Researcher: The target is a GrxA family glutaredoxin from Pseudaeromonas: MEKVTIYGKPMCPYCDMAVSVCRQKGFEFEYIDIFAKQMSIADLHDIVGKPVRTVPQIFVGDQHIGGYTDFAAWLTEQGQA

The starting antibody Fv, numbered sequentially along each chain, is: VH: QVQLVQSGAEVKKPGSSVKVSCKASGGSIRSFAISWVRQAPGQGLEWMGWIKSKFDFANYAQKFQGRVIITADESSNTAYMELNSLKSEDTAVYYCAKMEIPEVYYDDNNNTFALDIWGQGTMVTVSS VL: DIVLTQTPLSLPVSLGDQASISCRSSQSLLHSYGYNNLHWYLQKPGQSPKLLIYKVSERASGVPDRFSGSGSGTDFTLKISRVEAEDLGVYFCSQSLGFKAFTFGAGTKLELK

Folding the sequences together gives this model.
């Protein structure tokens, strides 16, 4: 499985859930705190390739999966639930 | 309006387990988290953990990690808290409470994690 | 863990008095968006706790405007402008910073002199 990249921010339960799932499953992952990195909303839109309003924003390799709901569904489809 | 109704009082021996139920009405437990808080006689409030049943995700207070199991059954709209290896100091009223976990916007944060609706409490007495 | 220290632990009052309850946090509760996740609950005798104030100063539904909250960072206050009999009970502050660890103050018992 390719590396999981999680863009998130403080006080975000679904960001923490995404990290927890990656740790539980033993996935290689990186968590990027968008405020600690001083990323603008435009930076995030450029990374995702479209306007986004929520965190987390989750990638597997170069593929944008979406938010936590999308990640949970994607994991089920991969037999990783 | 959401309401939470808990199972009845229990008397337990040390070393046994207790499982308290919390049935929701007026809303689906998929839509919010259920938090568990206890209160020993004459004492303050102590948070135990919460569950978000939509994702089968539970989070536990460090003190209770390994002794508490929080689950949910969406078909009966009921959450459960099971506490194992009971001791006399576990004598308390156990509450369930509703907690919102909203989506978090990049430029806004409306989450509070306040416990806005509480069950009536379940007295658990641990005595030999 | 974040410790919340309430003072006083017991507050004897006469009906109609002003009342003030303090909650002090061992760490700042102010996060990068300029607000604090500090809440107040009232537990009347024989009842479950009820949410009174959330995010320092926001009254929960049905809470009379004689209740007000204030503070930021580490120091928070709940005020009752005119105590009524229905206000008697134990007041708890709580913090929910990080949503993974919730803590409560030890409580302040508001009681008649």
């Amino acid at each position: 499985m390719e590396k999981v990249t999680i863009y998130g921010k403080p006080m975000c339960p679904y960001c923490d859930m995404a990290v927890s799932v990656c740790r539980q499953k033993g996935f290689e992952f990186e968590y990027i705190d968008i405020f600690a990195k001083q990323m603008s909303i435009a930076d995030l839109h450029d990374i995702v390739g479209k306007p986004v309003r929520t965190v987390p924003q989750i990638f597997v390799g170069d593929q944008h999966i979406g938010g936590y709901t999308d990640f949970a569904a994607w994991l089920t489809e991969q037999g990783q639930a | 309006q959401v309401q939470l109704v808990q199972s009845g009082a229990e008397v337990k021996k040390p070393g046994s387990s207790v499982k308290v139920s919390c049935k929701a009405s007026g809303g689906s437990i998929r839509s919010f988290a259920i938090s568990w808080v206890r209160q020993a006689p004459g004492q303050g409030l102590e948070w135990m953990g919460w569950i978000k049943s939509k994702f089968d995700f539970a989070n536990y207070a460090q003190k209770f990690q390994g002794r508490v199991i929080i689950t949910a059954d969406e078909s009966s709209n009921t959450a459960y808290m099971e506490l194992n290896s009971l001791k006399s100091e576990d004598t308390a009223v156990y509450y369930c409470a509703k907690m919102e976990i909203p989506e978090v916007y990049y430029d806004d944060n409306n989450n509070t994690f306040a416990l806005d609706i509480w069950g009536q409490g379940t007295m658990v007495t641990v005595s030999s | 863990d974040i410790v919340l220290t309430q003072t006083p632990l017991s507050l004897p009052v006469s009906l109609g008095d002003q009342a003030s309850i303090s909650c002090r946090s061992s760490q700042s509760l102010l996060h990068s968006y300029g607000y604090n996740n500090l809440h107040w609950y009232l537990q009347k005798p024989g009842q479950s706790p009820k949410l009174l104030i959330y995010k320092v100063s926001e009254r929960a539904s049905g809470v009379p405007d004689r209740f007000s909250g204030s503070g930021s960072g580490t120091d928070f206050t709940l005020k009752i402008s005119r105590v009524e009999a229905e206000d008697l009970g134990v007041y708890f502050c709580s913090q929910s910073l990080g949503f993974k660890a919730f803590t409560f103050g030890a409580g302040t018992k508001l009681e008649l002199k």

Modeller: All structures and outcomes here are computed rather than measured, with each effect judged by comparing predicted interfaces.

Researcher: The first trial makes Y to I at VH position 106 and F to Y at VL position 99. The tyrosine contacts target I34, F35, I41 and L44; the phenylalanine, target M11 to P13 and D16. Is stronger binding predicted?

Modeller: Yes, it appears stronger, and this becomes the current lead. VH I106 gives up target F35 but reaches V52 and T54, while VL Y99 hydrogen-bonds to target D16. Either the branched side chain or the new hydroxyl could be helping.

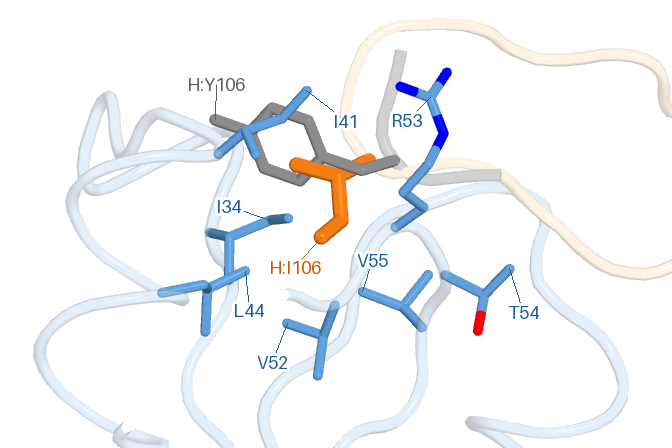
Y (gray) to I (orange) at VH position 106, among target I34, I41, L44 and V52 (blue). The close-ups each come from a single predicted structure, whose polar contacts are dashed; the text counts only contacts that most of the models share.

Researcher: Next come I to S at VH position 106 and G to M at VL position 98, where glycine grazes target M11. Could they boost binding?

Modeller: No, predicted binding drops sharply. No reliable pose emerges, but serine may be too small and polar for the hydrophobic patch around target I34 and I41.

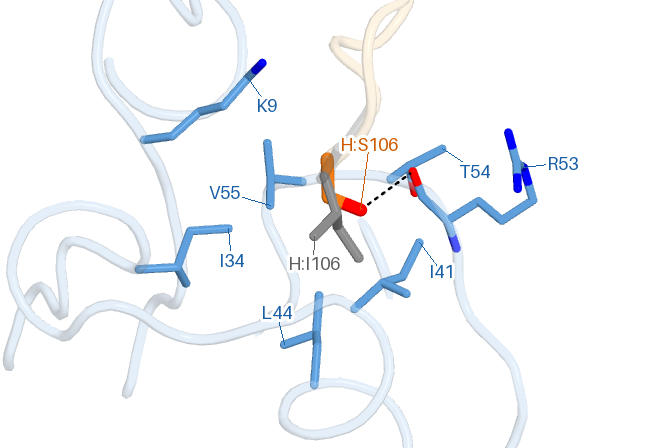
I to S at VH position 106, with target I34, I41 and L44.

Researcher: VH Y105 lies against target R53 and T54. Does Y to D at position 105, with I to F at VH position 106, outperform the current lead?

Modeller: It is predicted to underperform. The new contacts are uncertain; aspartate may sacrifice aromatic packing, or phenylalanine may fit less well than isoleucine.

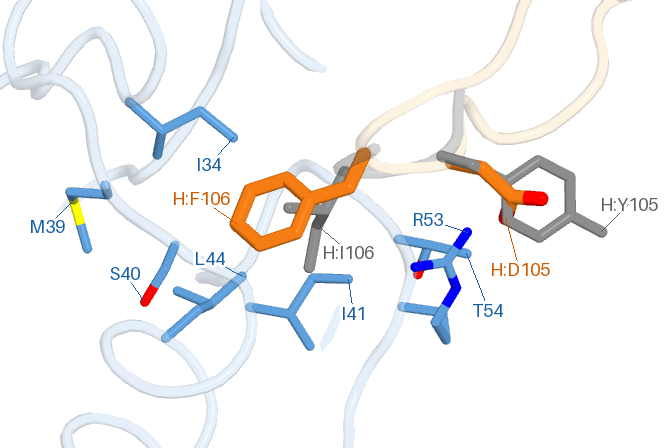
Y to D at VH position 105 and I to F at 106, with target I41, R53 and T54.

Researcher: VH F57 touches target M17, and VL S32 touches target F35. Do F to S at position 57 and S to W at position 32 make a better or worse binder?

Modeller: A worse one, by prediction, with no dependable placement. Uncovering the methionine or crowding in a tryptophan could be responsible.

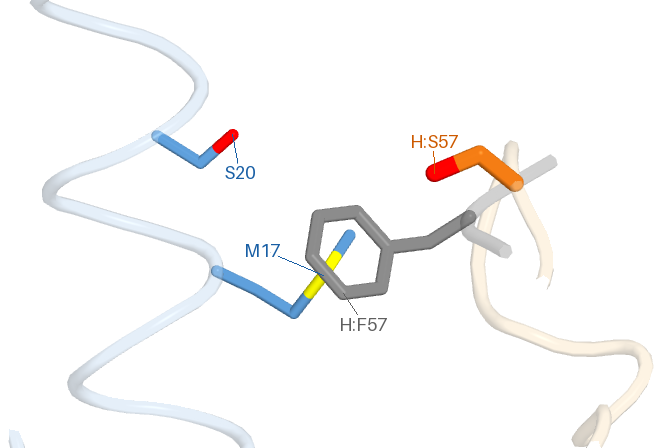
F to S at VH position 57, with target M17 and S20.

Researcher: VH V104 contacts target K9, C12 and V55, and VL L97 contacts target M11. What do V to I at position 104 and L to S at position 97 do to affinity?

Modeller: They reduce predicted affinity. The pose is unresolved, so crowding by isoleucine and loss of leucine's packing are only guesses.

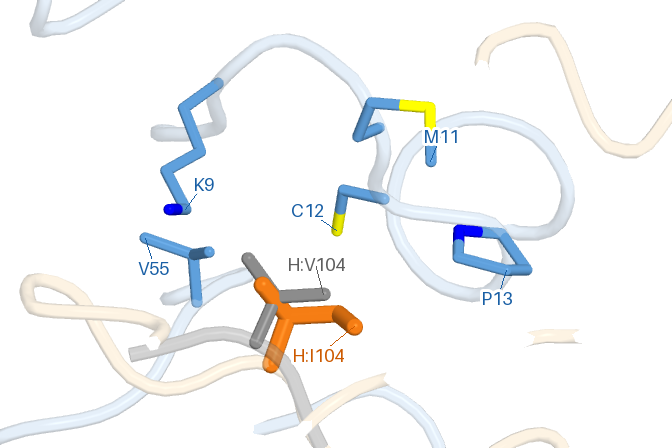
V to I at VH position 104, with target K9, C12 and V55.

Researcher: VH I101 rests on target P13 and Y14, its backbone hydrogen-bonding to the latter. Is I to L at position 101 predicted to strengthen binding?

Modeller: Yes, it appears much stronger, and the mutation joins the current lead. Leucine keeps the same contacts, VL Y99 gains target C12, and VH N111 and VL L97 lose interactions with target M11. That hardly explains so large a gain; perhaps branching farther from the backbone fits better.

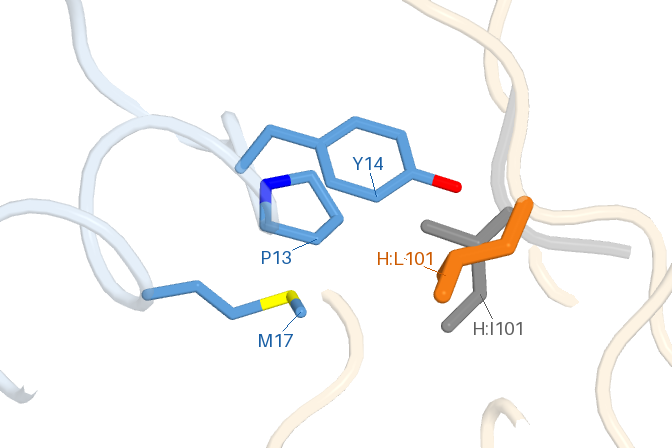
I to L at VH position 101, with target P13, Y14 and M17.

Researcher: VH F57 now meets target M17 and S20, while VH D107 skims target K9 and I41. Could F to V at position 57 and D to I at position 107 boost binding?

Modeller: No, they are expected to weaken it greatly. Without a trustworthy pose the cause is unclear, though valine may be too short to cover target M17.

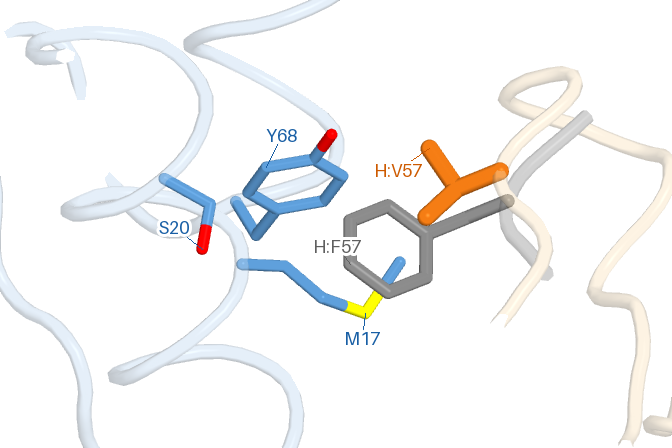
F to V at VH position 57, with target M17, S20 and Y68.

Researcher: Take V to S at VH position 104, whose backbone pairs with target V55, and G to D at VL position 98, beside target M11. Does that outperform the current lead?

Modeller: It does in the prediction, and both mutations carry forward. VH S104 keeps the backbone pairing and target C12, but sheds packing against K9 and V55. VL D98 still only brushes target M11. VH E103 gains hydrogen bonds to target T69, so the smaller serine may let the loop resettle, although neither mutation is isolated.

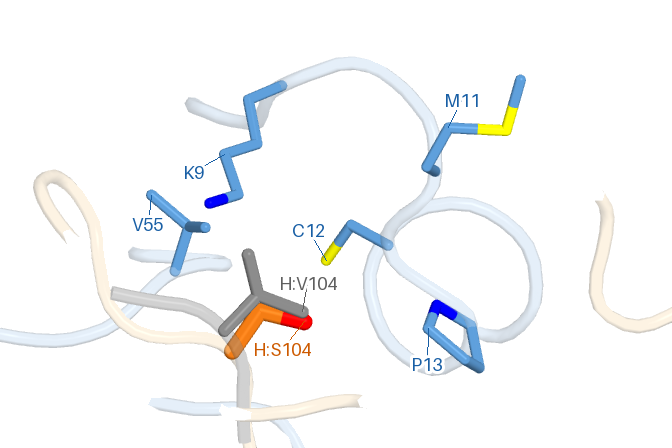
V to S at VH position 104, with target K9, C12 and V55.

Researcher: VH K54 scarcely reaches target T69. Is the binder better or worse with K to D at position 54, plus D to N at VL position 98?

Modeller: Worse, as modelled. VH D54 meets target Y68, but VH F55 loses target Y14 and T69, and VH E103 loses its bond to that threonine's side chain. This rearrangement may cost more than it adds.

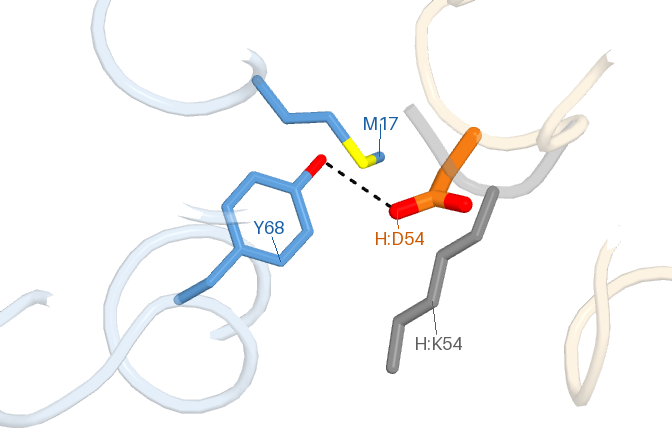
K to D at VH position 54, with target M17 and Y68, the old binder overlaid on the new pose.

Researcher: VH F113 and VL Y99 both touch target P13, and the tyrosine bonds to target D16. How do F to M at position 113 and Y to F at position 99 affect affinity?

Modeller: They lower computed affinity. Both replacements still touch target P13, but the hydrogen bond to D16 disappears. The missing hydroxyl or the more flexible methionine could account for it.

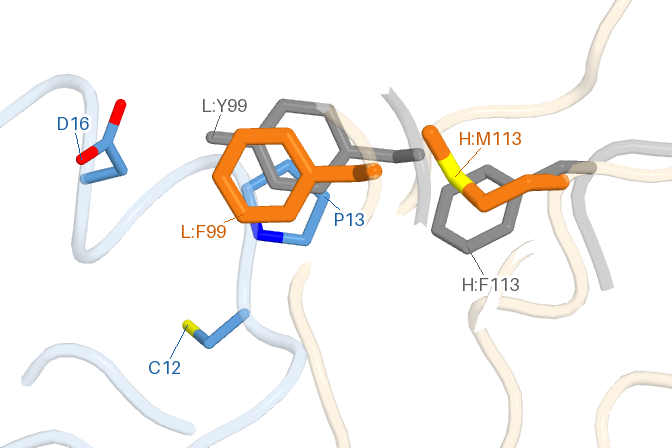
F to M at VH position 113 and Y to F at VL position 99, with target C12, P13 and D16.

Researcher: VH F55 nestles among target Y14, M17, Y68, T69 and A72, while VH N111 grazes target M11 and P13. Is stronger binding predicted with F to H at position 55 and N to D at position 111?

Modeller: No, it appears much weaker. VH D111 forms a salt bridge with target K9, and VH D107 and D108 with target R53, but histidine loses target T69 and A72. The new charge pairs may not compensate for a smaller, more polar ring in a largely hydrophobic site.

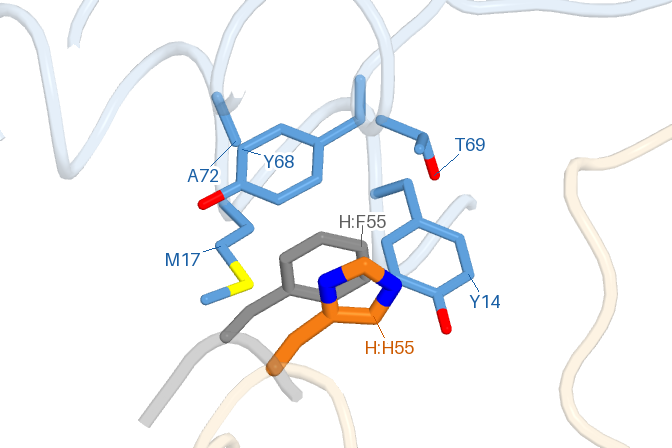
F to H at VH position 55, with target Y14, M17, Y68, T69 and A72.

Researcher: Could I to Y at VH position 106, against target I34, I41 and V52 to V55, boost binding together with Y to F at VL position 99, beside target D16?

Modeller: No, predicted binding falls steeply. VH Y106 regains target F35 but loses packing along V52 to V55, and VL F99 cannot hydrogen-bond to target D16. Either loss could matter.

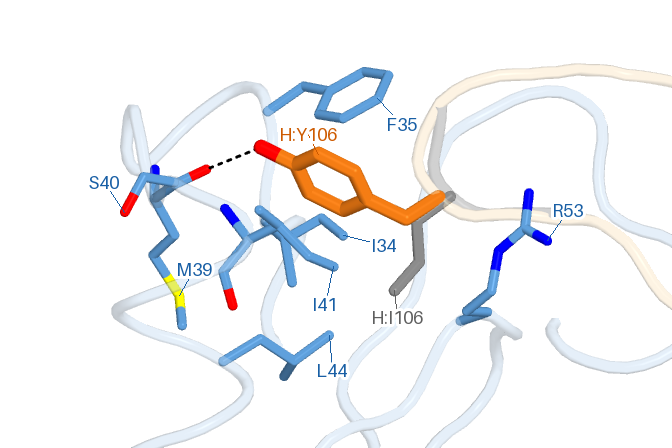
I to Y at VH position 106, with target I34, F35, I41 and R53.

Researcher: Next are F to Y at VH position 57, against target M17, and S to V at VH position 104, against target C12. Does this outperform the current lead?

Modeller: It is expected to underperform. Tyrosine keeps target M17 and valine regains target K9 and V55, but VH E103 trades its bonds to target T69 for one to T54. This fits the idea that serine helps position its neighbour, though the tyrosine may also contribute.

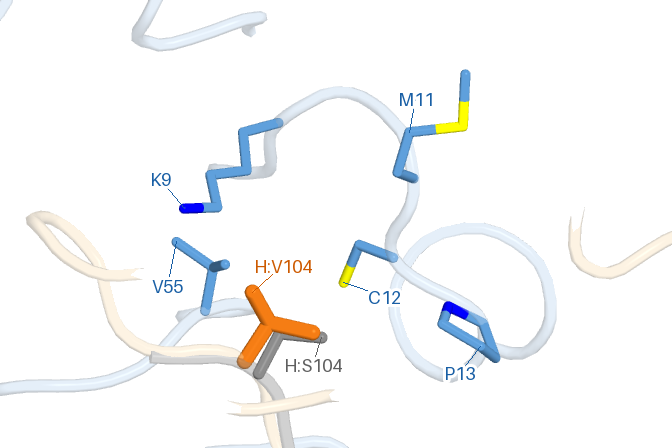
S to V at VH position 104, with target K9, C12 and V55.

Researcher: VH F55 and F57 share target M17, and the former extends to target T69 and A72. Do F to L at position 55 and F to Y at position 57 make a better or worse binder?

Modeller: A far worse one, as modelled. Both still touch target M17, but leucine misses target T69 and A72, and VH E103 loses its bonds to that threonine. The site may need a full phenyl ring, though the tyrosine could share the blame.

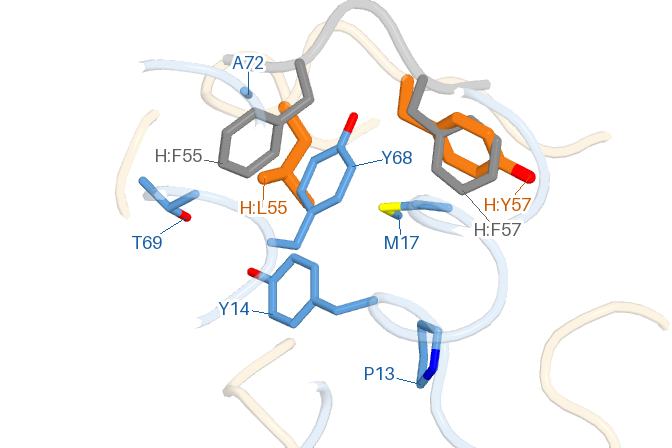
F to L at VH position 55 and F to Y at 57, with target Y14, M17, T69 and A72.

Researcher: What does F to S at VH position 113, where the ring rests on target P13, do to affinity?

Modeller: It greatly reduces predicted affinity. Serine makes no lasting target contact, and VH E103 again loses its bonds to target T69. The ring probably covers the proline and may also brace the loop.

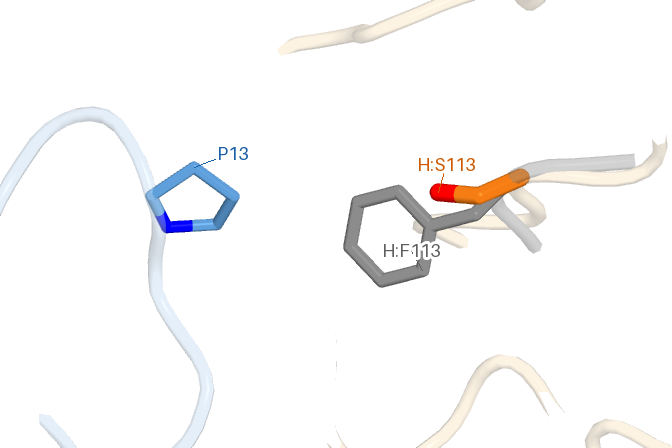
F to S at VH position 113, with target P13.

Researcher: Which design comes out best overall?

Modeller: The current lead, predicted to bind far better than the start. In VH it carries I to L at position 101, V to S at 104 and Y to I at 106; in VL, G to D at 98 and F to Y at 99. Its sequence is: VH: QVQLVQSGAEVKKPGSSVKVSCKASGGSIRSFAISWVRQAPGQGLEWMGWIKSKFDFANYAQKFQGRVIITADESSNTAYMELNSLKSEDTAVYYCAKMELPESYIDDNNNTFALDIWGQGTMVTVSS VL: DIVLTQTPLSLPVSLGDQASISCRSSQSLLHSYGYNNLHWYLQKPGQSPKLLIYKVSERASGVPDRFSGSGSGTDFTLKISRVEAEDLGVYFCSQSLDYKAFTFGAGTKLELK

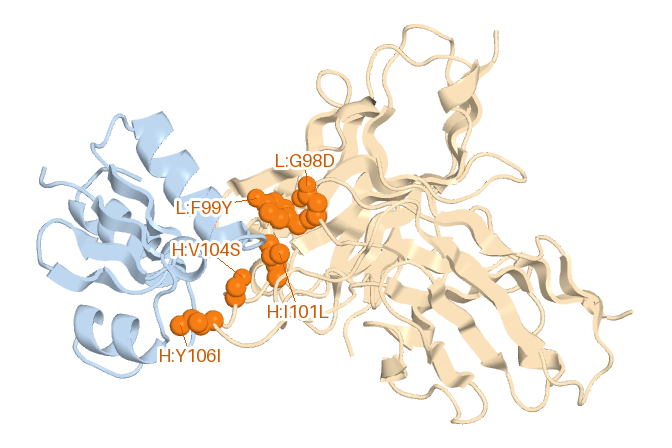
The final complex, with the target pale blue, the binder pale orange and the mutated side chains as orange spheres.

Researcher: What does this target want from a binder?

Modeller: The predictions most clearly favor hydrophobic cover around target P13 and Y14, from leucine at VH 101 and phenylalanine at VH 113, each supported by a single mutation. Paired mutations suggest phenylalanines at VH 55 and 57 around target M17, isoleucine at VH 106 against target I34 and I41, and a small serine at VH 104. The backbones of VH 104 and 106 pair with target V55 and R53, with VH Y105 packed between them. VH E103 hydrogen-bonds to target T69, and VL Y99 to target D16.

The predictions disfavor shrinking the phenylalanines at VH 55, 57 or 113, enlarging VH 104, putting serine or an aromatic ring at VH 106, and removing the hydroxyl at VL 99. Extra salt bridges do not appear to make up for lost packing.